# Minibinder design against a methylated-DNA methyltransferase DNA-binding domain protein

The target is a bacterial protein containing a methylated-DNA-[protein]-cysteine S-methyltransferase DNA-binding domain. Its binding site combines hydrophobic side chains on helices with polar loops and several positively charged residues.

Target sequence: MALRNKNNRINKTNPQKEDFYQKVFKIVAEIPHGKVTTYGEIAQAIGLKSSARMVGWALNSTIGDDSLPCHRVINRTGELTGKRHFKTPTLMRELLENEGIEFIGEAVNLKKHLWKPSLD

Starting minibinder, 67 residues: QESLAELLRRWNRSPNFLDNIHDYAKRQGGSLSEALKKFKKAVKKGDFSKEDKEELEEFLEYFLKNQ

Co-folded model of the target and the binder:
């Protein structure tokens, strides 16, 4: 007989949350090598003008899994505000620099490297 | 006896935000749609920053439309 503790075995399956996260992950997977985009650009591509923070939550849940290029997502001024979720304080910048991304001080040169998701 | 706005403030900074609303709806015996509408109303009336109101209202409305 299997012991079931529904509270402990619920993976918090929520179809609406999963759908939102998958839309975010799909866009992130499309960011080209050597390019970056912003939390706001991703939110806008999903149809959300003010919900950049919610995009950040989706990405922070998966940064430790290197299946997605989460290091290519930055804030609107080009700053690496997500870096604290990477394994070391400098890893996010190292990944970007290894791709040839240029910095102006602590911010990515957005004029050169910004990529905007398709709004199709 | 926490107000809906107080619940949202505790949950707003958590990636479990929508899960918490879903669990609230189950405990109240209502639908997720009804809970989302209640929380959206609470955001409008509550003491949130202008930016938080816009963000929360938009996010709650997104899930109302995509349920």
């Amino acid at each position: 007989m299997a012991l079931r503790n529904k509270n402990n075995r619920i993976n918090k399956t929520n179809p609406q949350k999963e759908d939102f996260y998958q839309k975010v992950f799909k866009i992130v997977a499309e960011i080209p090598h050597g390019k970056v985009t912003t939390y706001g650009e991703i939110a806008q591509a999903i149809g959300l003008k003010s919900s950049a923070r919610m995009v950040g939550w989706a990405l922070n849940s998966t940064i430790g899994d290197d299946s997605l290029p989460c290091h290519r997502v930055i804030n609107r001024t080009g700053e690496l505000t997500g870096k604290r979720h990477f394994k070391t304080p400098t890893l996010m910048r190292e990944l970007l620099e290894n791709e040839g991304i240029e910095f102006i001080g602590e911010a990515v040169n957005l004029k050169k490297h910004l990529w905007k998701p398709s709004l199709d | 006896q926490e107000s809906l706005a107080e619940l949202l403030r505790r949950w707003n900074r958590s990636p479990n935000f929508l899960d918490n609303i879903h669990d609230y709806a189950k405990r109240q015996g209502g639908s997720l749609s009804e809970a989302l509408k209640k929380f959206k109303k609470a955001v409008k009336k509550g003491d949130f920053s202008k930016e938080d109101k816009e963000e929360l209202e938009e996010f709650l409305e997104y899930f109302l439309k995509n349920q």

All structures and binding effects here are computed predictions, not laboratory measurements.

At the start, the binder's helix 4 lays Phe59, Tyr62 and Phe63 around target Phe20. Binder Glu58 hydrogen-bonds to the target's Lys49–Ser51 loop, while binder Asp52 and Glu55 pair with target Arg53. Binder Pro15 and Phe17 rest on target Trp57, and binder Asp19 forms a salt bridge with target Lys17.

Each design is made from the baseline, the best design so far, and compared with it. Contacts of unchanged residues can shift from one baseline to the next.

## 1. Y62I

Y62I is a predicted regression from the baseline and is dropped. Binder Tyr62, in helix 4, lies against target Phe20, Ile46 and Leu48 and hydrogen-bonds to target Lys23. The variant cannot be placed reliably, so its contacts are unknown. Isoleucine is shorter and probably cannot cover the surface that the ring spans.

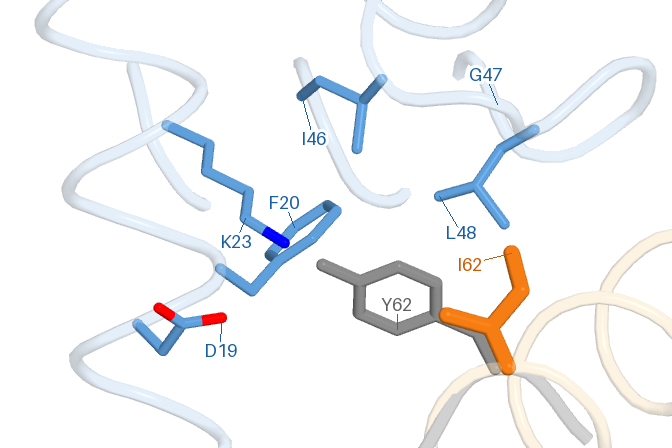
Y62I overlaid on the baseline pose near target Phe20, Lys23, Ile46 and Leu48, with the old side chain gray, the new one orange and target residues blue. Throughout, dashed lines are the polar contacts of just the one model drawn; some don't hold up in repeat predictions, and the text doesn't count them.

## 2. L32K

The L32K variant is predicted to bind the target better and becomes the baseline. In helix 3, binder Leu32 simply rests against target Gln16, whereas lysine hydrogen-bonds to it. An amine plausibly suits this polar amide better than a hydrocarbon does. Elsewhere, binder Glu58 trades packing for a hydrogen bond with target Ser50, and binder Leu18 stops packing against target Asn14 and Gln16.

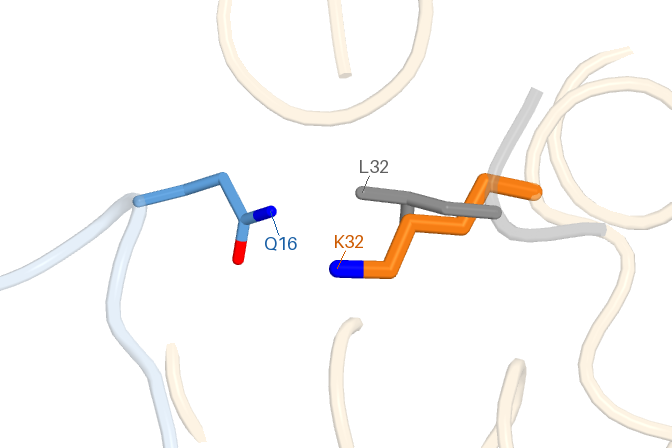
L32K beside target Gln16.

## 3. L18F/F59I

The predicted effect of L18F/F59I on binding is about neutral, so the baseline stands. In helix 2, binder Phe18 keeps leucine's contacts with target Asn14, Lys17 and Met54 and also reaches target Phe20, Tyr21 and Trp57. In helix 4, binder Ile59 meets target Ser51 and Met54, as phenylalanine does. The extra aromatic contacts bring no net gain, though the two mutations could be offsetting each other.

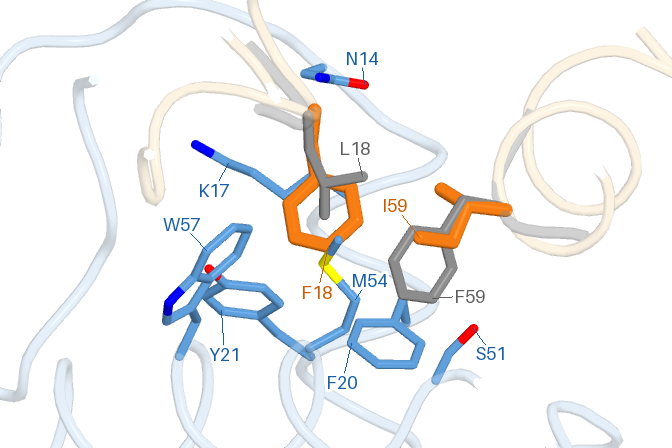
L18F/F59I with target Lys17, Phe20, Tyr21, Ser51, Met54 and Trp57.

## 4. F17M/Q67Y

F17M/Q67Y is a computed step back from the baseline and is not kept. Binder Phe17, in helix 2, sits against target Met54, which methionine only grazes. At the binder's C terminus, Tyr67 stays against target Gln16 but lacks glutamine's hydrogen bond to it. The bond from binder Glu58 to target Ser50 also goes. Either mutation could be responsible.

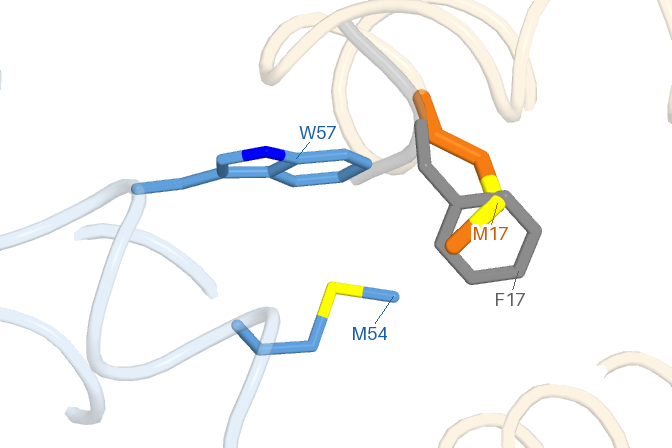
F17M near target Met54 and Trp57.

## 5. N12L/F63M

The N12L/F63M variant is predicted to bind far better, and both mutations enter the baseline. In helix 1, binder Asn12 hydrogen-bonds to target Arg53. Leucine makes a backbone hydrogen bond instead and lies against the arginine, whose long side chain offers some nonpolar surface. In helix 4, binder Met63 gives up phenylalanine's contact with target Phe20 but stays on target Gln16 and adds a backbone hydrogen bond to it.

Binder Asp52 also gains a salt bridge with target Arg53, and binder Glu55 settles against target Ser50 and Met54, although binder Glu58 loses a bond to that serine. Closer engagement of the arginine may explain the gain, but neither mutation can be credited alone.

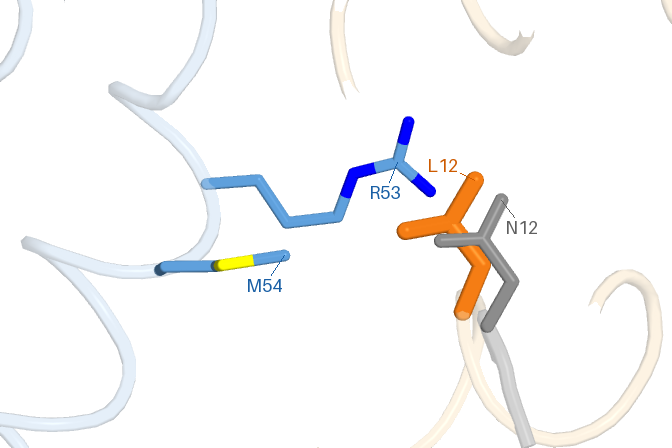
N12L beside target Arg53 and Met54.

## 6. H22Q/E55D

The modelled effect of H22Q/E55D on binding is strongly detrimental, and the pair is discarded. In the baseline, His22 of binder helix 2 hydrogen-bonds to target Asn14 and the backbone of target Thr13. Glu55 of binder helix 4 forms a salt bridge with target Arg53 and touches target Ser50, Ser51 and Met54. The variant has no dependable bound model. Disturbing two separate polar anchors together may be more than this interface tolerates.

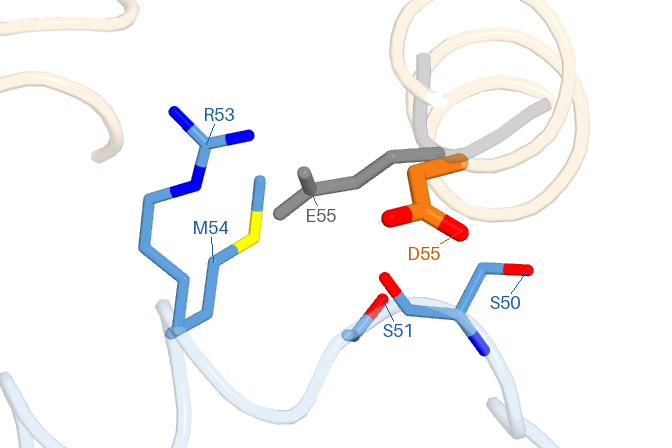
E55D overlaid on the baseline pose, with target Ser50, Ser51, Arg53 and Met54.

## 7. H22Q

H22Q alone is a predicted regression, and the baseline keeps histidine. Binder Gln22 still bonds to the target's Thr13 backbone and touches target Asn14, but the hydrogen bond to that asparagine is gone. The rigid imidazole may present its polar atoms better than a flexible amide. The loss is smaller than in design 6, suggesting that E55D adds to the damage there.

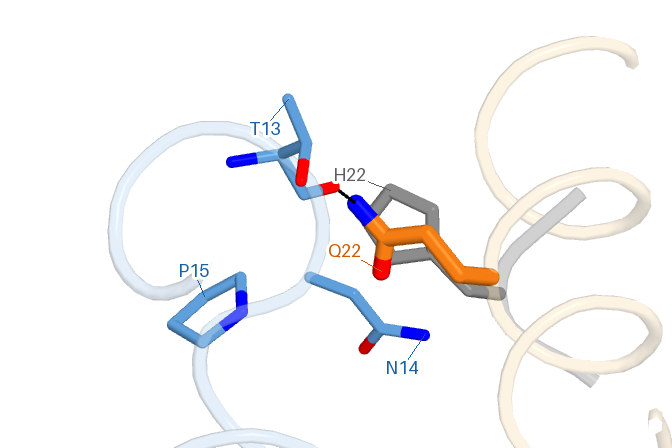
H22Q beside target Thr13, Asn14 and Pro15.

## 8. P15G/H22Q

The P15G/H22Q variant is expected to bind worse and is set aside. Binder Pro15, in the loop before helix 2, rests on target Trp57, which glycine hardly reaches. Binder Gln22 keeps no consistent contact, losing histidine's hold on target Thr13 and Asn14.

Binder Leu12 shifts from target Arg53 to Trp57, which binder Phe17 now also touches. Binder Leu18 gains target Phe20 but loses its backbone bond to target Asn14. Glycine may loosen the loop, though H22Q is already unfavorable by itself.

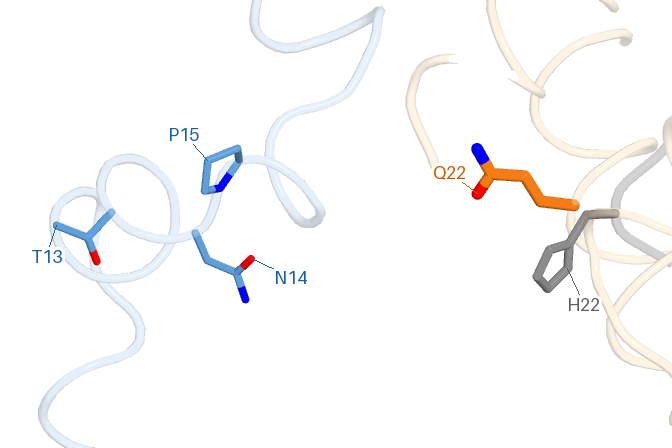
The H22Q mutation of this pair, with target Thr13, Asn14 and Pro15.

## 9. R13H/H22Q

The computed effect of R13H/H22Q on binding is detrimental, leaving the baseline unchanged. Binder Arg13, in helix 1, puts a positive charge near target Arg53, and histidine replaces that pairing with a hydrogen bond. However, binder Leu12 stops packing against the same arginine, and binder Gln22 again lacks the bond to target Asn14. Any relief of repulsion appears too small to cover these losses.

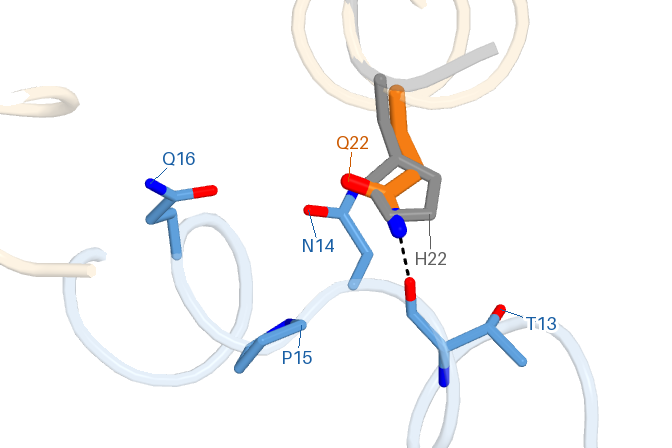
H22Q with target Thr13, Asn14, Pro15 and Gln16.

## 10. P15G/L18F

P15G/L18F is a large predicted regression and is rejected. Binder Gly15 again loses most of proline's contact with target Trp57. Binder Phe18 keeps target Asn14 and Lys17 and spreads onto target Gln16, Phe20 and Tyr21.

Binder Leu12 picks up target Trp57 but loses its backbone bond to target Arg53, and binder Phe59 leaves target Leu48. New bonds from binder Glu55 and Glu58 to the target backbone do not rescue the design. A looser loop beside a bulkier residue may unsettle the fit.

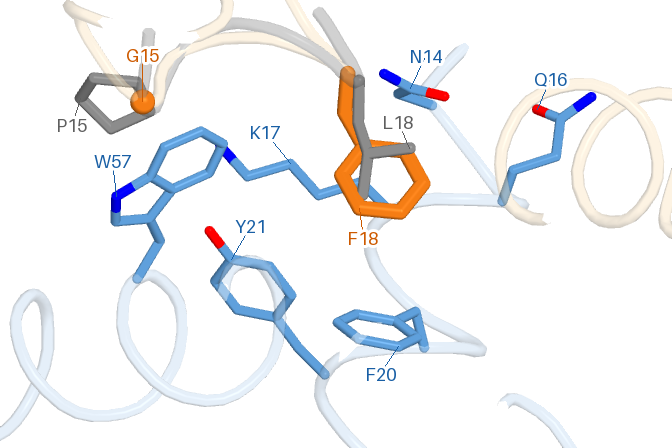
P15G/L18F with target Gln16, Lys17, Phe20, Tyr21 and Trp57.

## 11. E58D/F59I

The E58D/F59I variant is predicted to bind better and becomes the baseline. In helix 4, binder Glu58 hydrogen-bonds to the backbone of target Lys49 and Ser50, and also to target Ser51. Aspartate bonds to the backbone along this whole stretch and nestles against target Leu48, Lys49 and Ser51. A short carboxylate often fits well against a loop's backbone NH groups, which may be the advantage here.

Binder Ile59 keeps target Met54 and exchanges target Phe20 and Leu48 for Ser51. Binder Phe17 moves from target Met54 to Trp57, binder Leu18 gains that methionine, and binder Glu55 trades some packing for a bond to target Ser51. F59I also appears in the neutral design 3, but neither mutation is tested alone.

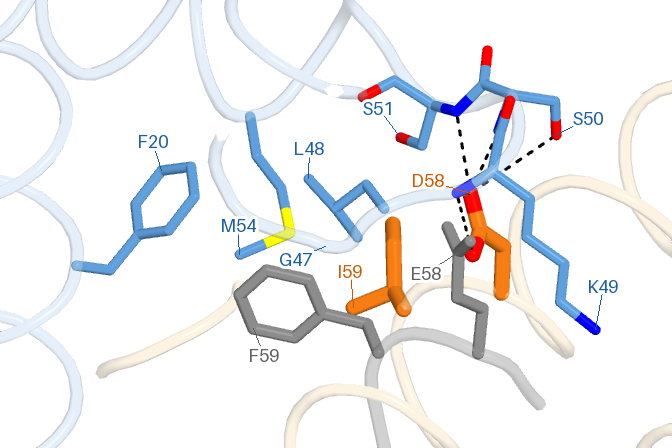
E58D/F59I with target Phe20, Leu48, Lys49, Ser50, Ser51 and Met54.

## 12. H22Y/Y62L

The predicted effect of H22Y/Y62L on binding is severely detrimental, and neither mutation is kept. Binder Tyr22 retains histidine's contacts and adds packing against target Thr13 and Pro15. Binder Leu62 stays on target Phe20 and Leu48 but meets target Gly47 in place of Ile46. Binder Lys32 and Asn66 both lose hydrogen bonds to target Gln16. Together with design 1, this suggests that an aliphatic residue replaces binder Tyr62 poorly, although H22Y may share the blame.

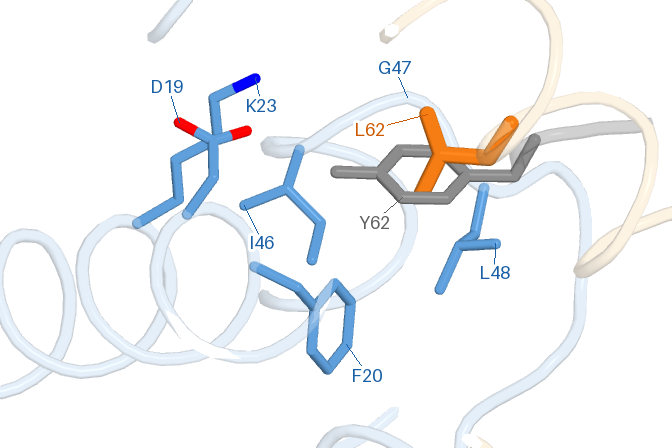
Y62L with target Phe20, Lys23, Ile46, Gly47 and Leu48.

## 13. D58H/I59Q

D58H/I59Q is a steep computed decline from the baseline and is dropped. No trustworthy bound arrangement emerges, so only the old contacts offer clues. Histidine removes the carboxylate that holds the target's Lys49–Ser51 backbone, and glutamine puts a polar group where isoleucine meets target Met54. Either could undermine the binder's helix 4 contacts.

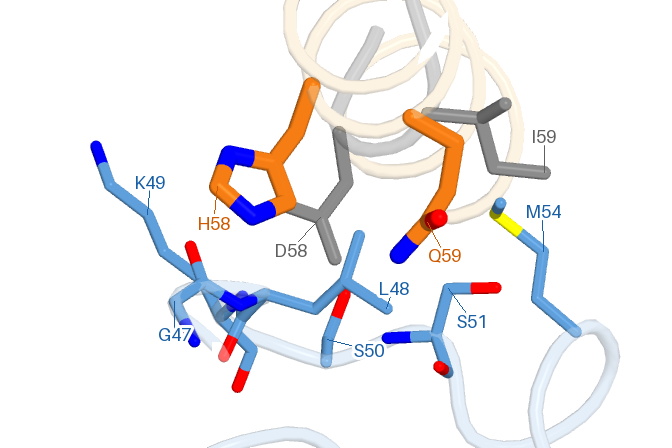
D58H/I59Q overlaid on the baseline pose, with target Gly47 through Ser51 and Met54.

## 14. F17L/H22F

The F17L/H22F variant is modelled as binding far worse, so the baseline holds. Binder Leu17 touches target Trp57, as phenylalanine does. Binder Phe22 lies against target Asn14 and Pro15, but its ring cannot make histidine's hydrogen bond to the target's Thr13 backbone. Binder Leu12 loses its packing against target Arg53, while binder Asn66 gains a bond to target Lys23. The missing polar anchor is a plausible cause, though F17L may contribute.

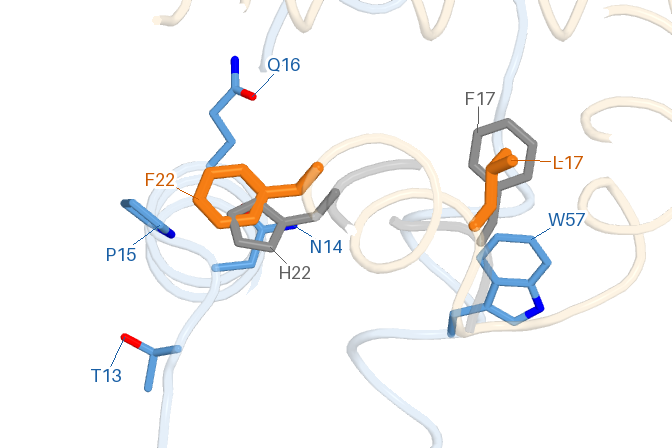
F17L/H22F with target Thr13, Asn14, Pro15 and Trp57.

## 15. E55D/M63L

The computed effect of E55D/M63L on binding is favorable, and both helix 4 mutations join the baseline. Binder Asp55 keeps the hydrogen bond to target Ser51 and the salt bridge with target Arg53, without glutamate's packing against them. Binder Leu63 engages target Gln16 just as methionine does. These contacts do not explain the gain. E55D also occurs in the much poorer design 6, so its value may depend on the residues that accompany it.

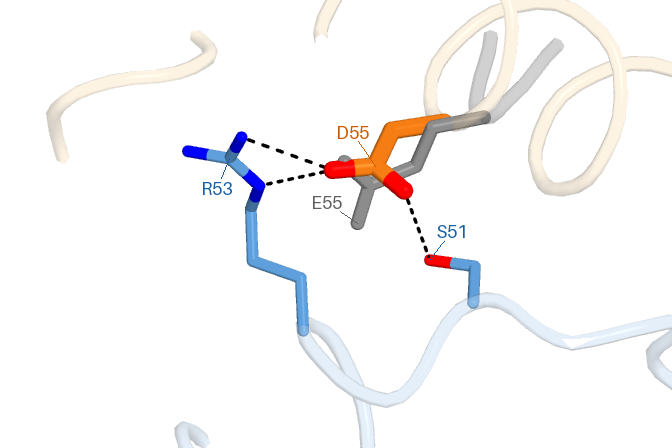
E55D beside target Ser51 and Arg53.

## 16. L18H

L18H is a predicted regression from the baseline and is not retained. Binder His18 preserves leucine's backbone bond to target Asn14 and its contacts with target Lys17 and Met54, and it adds target Phe20. Placing a polar ring against hydrophobic residues may cost more than the added contact returns.

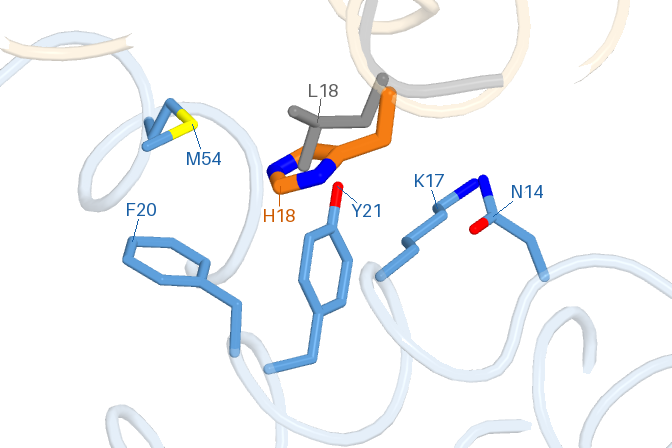
L18H with target Asn14, Lys17, Phe20, Tyr21 and Met54.

## 17. L18S/Q67S

The L18S/Q67S variant is expected to bind far worse and is discarded. Its position on the target is too uncertain to assign contacts. In the baseline, binder Leu18 presses against target Lys17 and Met54, whereas binder Gln67 only brushes target Gln16. Loss of leucine's hydrophobic bulk is therefore the likelier cause, though the two mutations are not separated.

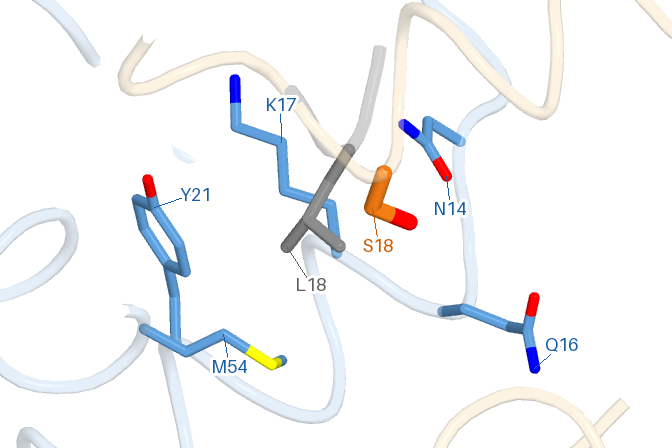
L18S overlaid on the baseline pose, with target Asn14, Gln16, Lys17, Tyr21 and Met54.

## The final design

The best design overall is design 15, which carries N12L/L32K/E55D/E58D/F59I/F63L relative to the start. It is predicted to bind far better than the starting minibinder, and its interface is modelled with confidence.

Final sequence: QESLAELLRRWLRSPNFLDNIHDYAKRQGGSKSEALKKFKKAVKKGDFSKEDKEDLEDILEYLLKNQ

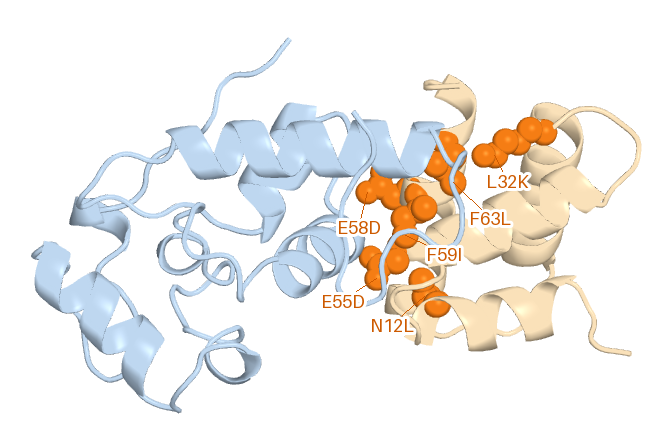
The whole final complex, with the target pale blue, the binder pale orange and side chains that differ from the start as orange spheres.

## What this target wants from a binder

The predictions favor acidic residues along binder helix 4: Asp58 against the target's Lys49–Ser51 backbone, and Asp52 and Asp55 paired with target Arg53. They also favor hydrogen-bonding side chains at the site's other polar edge, with binder His22 at target Thr13 and Asn14, and binder Lys32 at target Gln16.

The preferred packing comes from binder Tyr62 across target Phe20, Ile46 and Leu48, binder Leu18 and Ile59 on target Met54, and binder Pro15 and Phe17 on target Trp57. Binder Leu12 and Leu63 add aliphatic contact and backbone hydrogen bonds at target Arg53 and Gln16, respectively. Single mutations support the choices at binder positions 18, 22, 32 and 62, while the others rest on paired mutations or modelled contacts.

The predictions disfavor polar residues at binder position 18, aliphatic residues at 62 and every tested replacement at 22. Designs with glycine at 15, methionine or leucine at 17, or D58H/I59Q also fare poorly, though each involves a pair of mutations. Touching more of the target does not by itself improve predicted binding, which appears to depend more on matching each side chain's size and polarity to the surface it meets.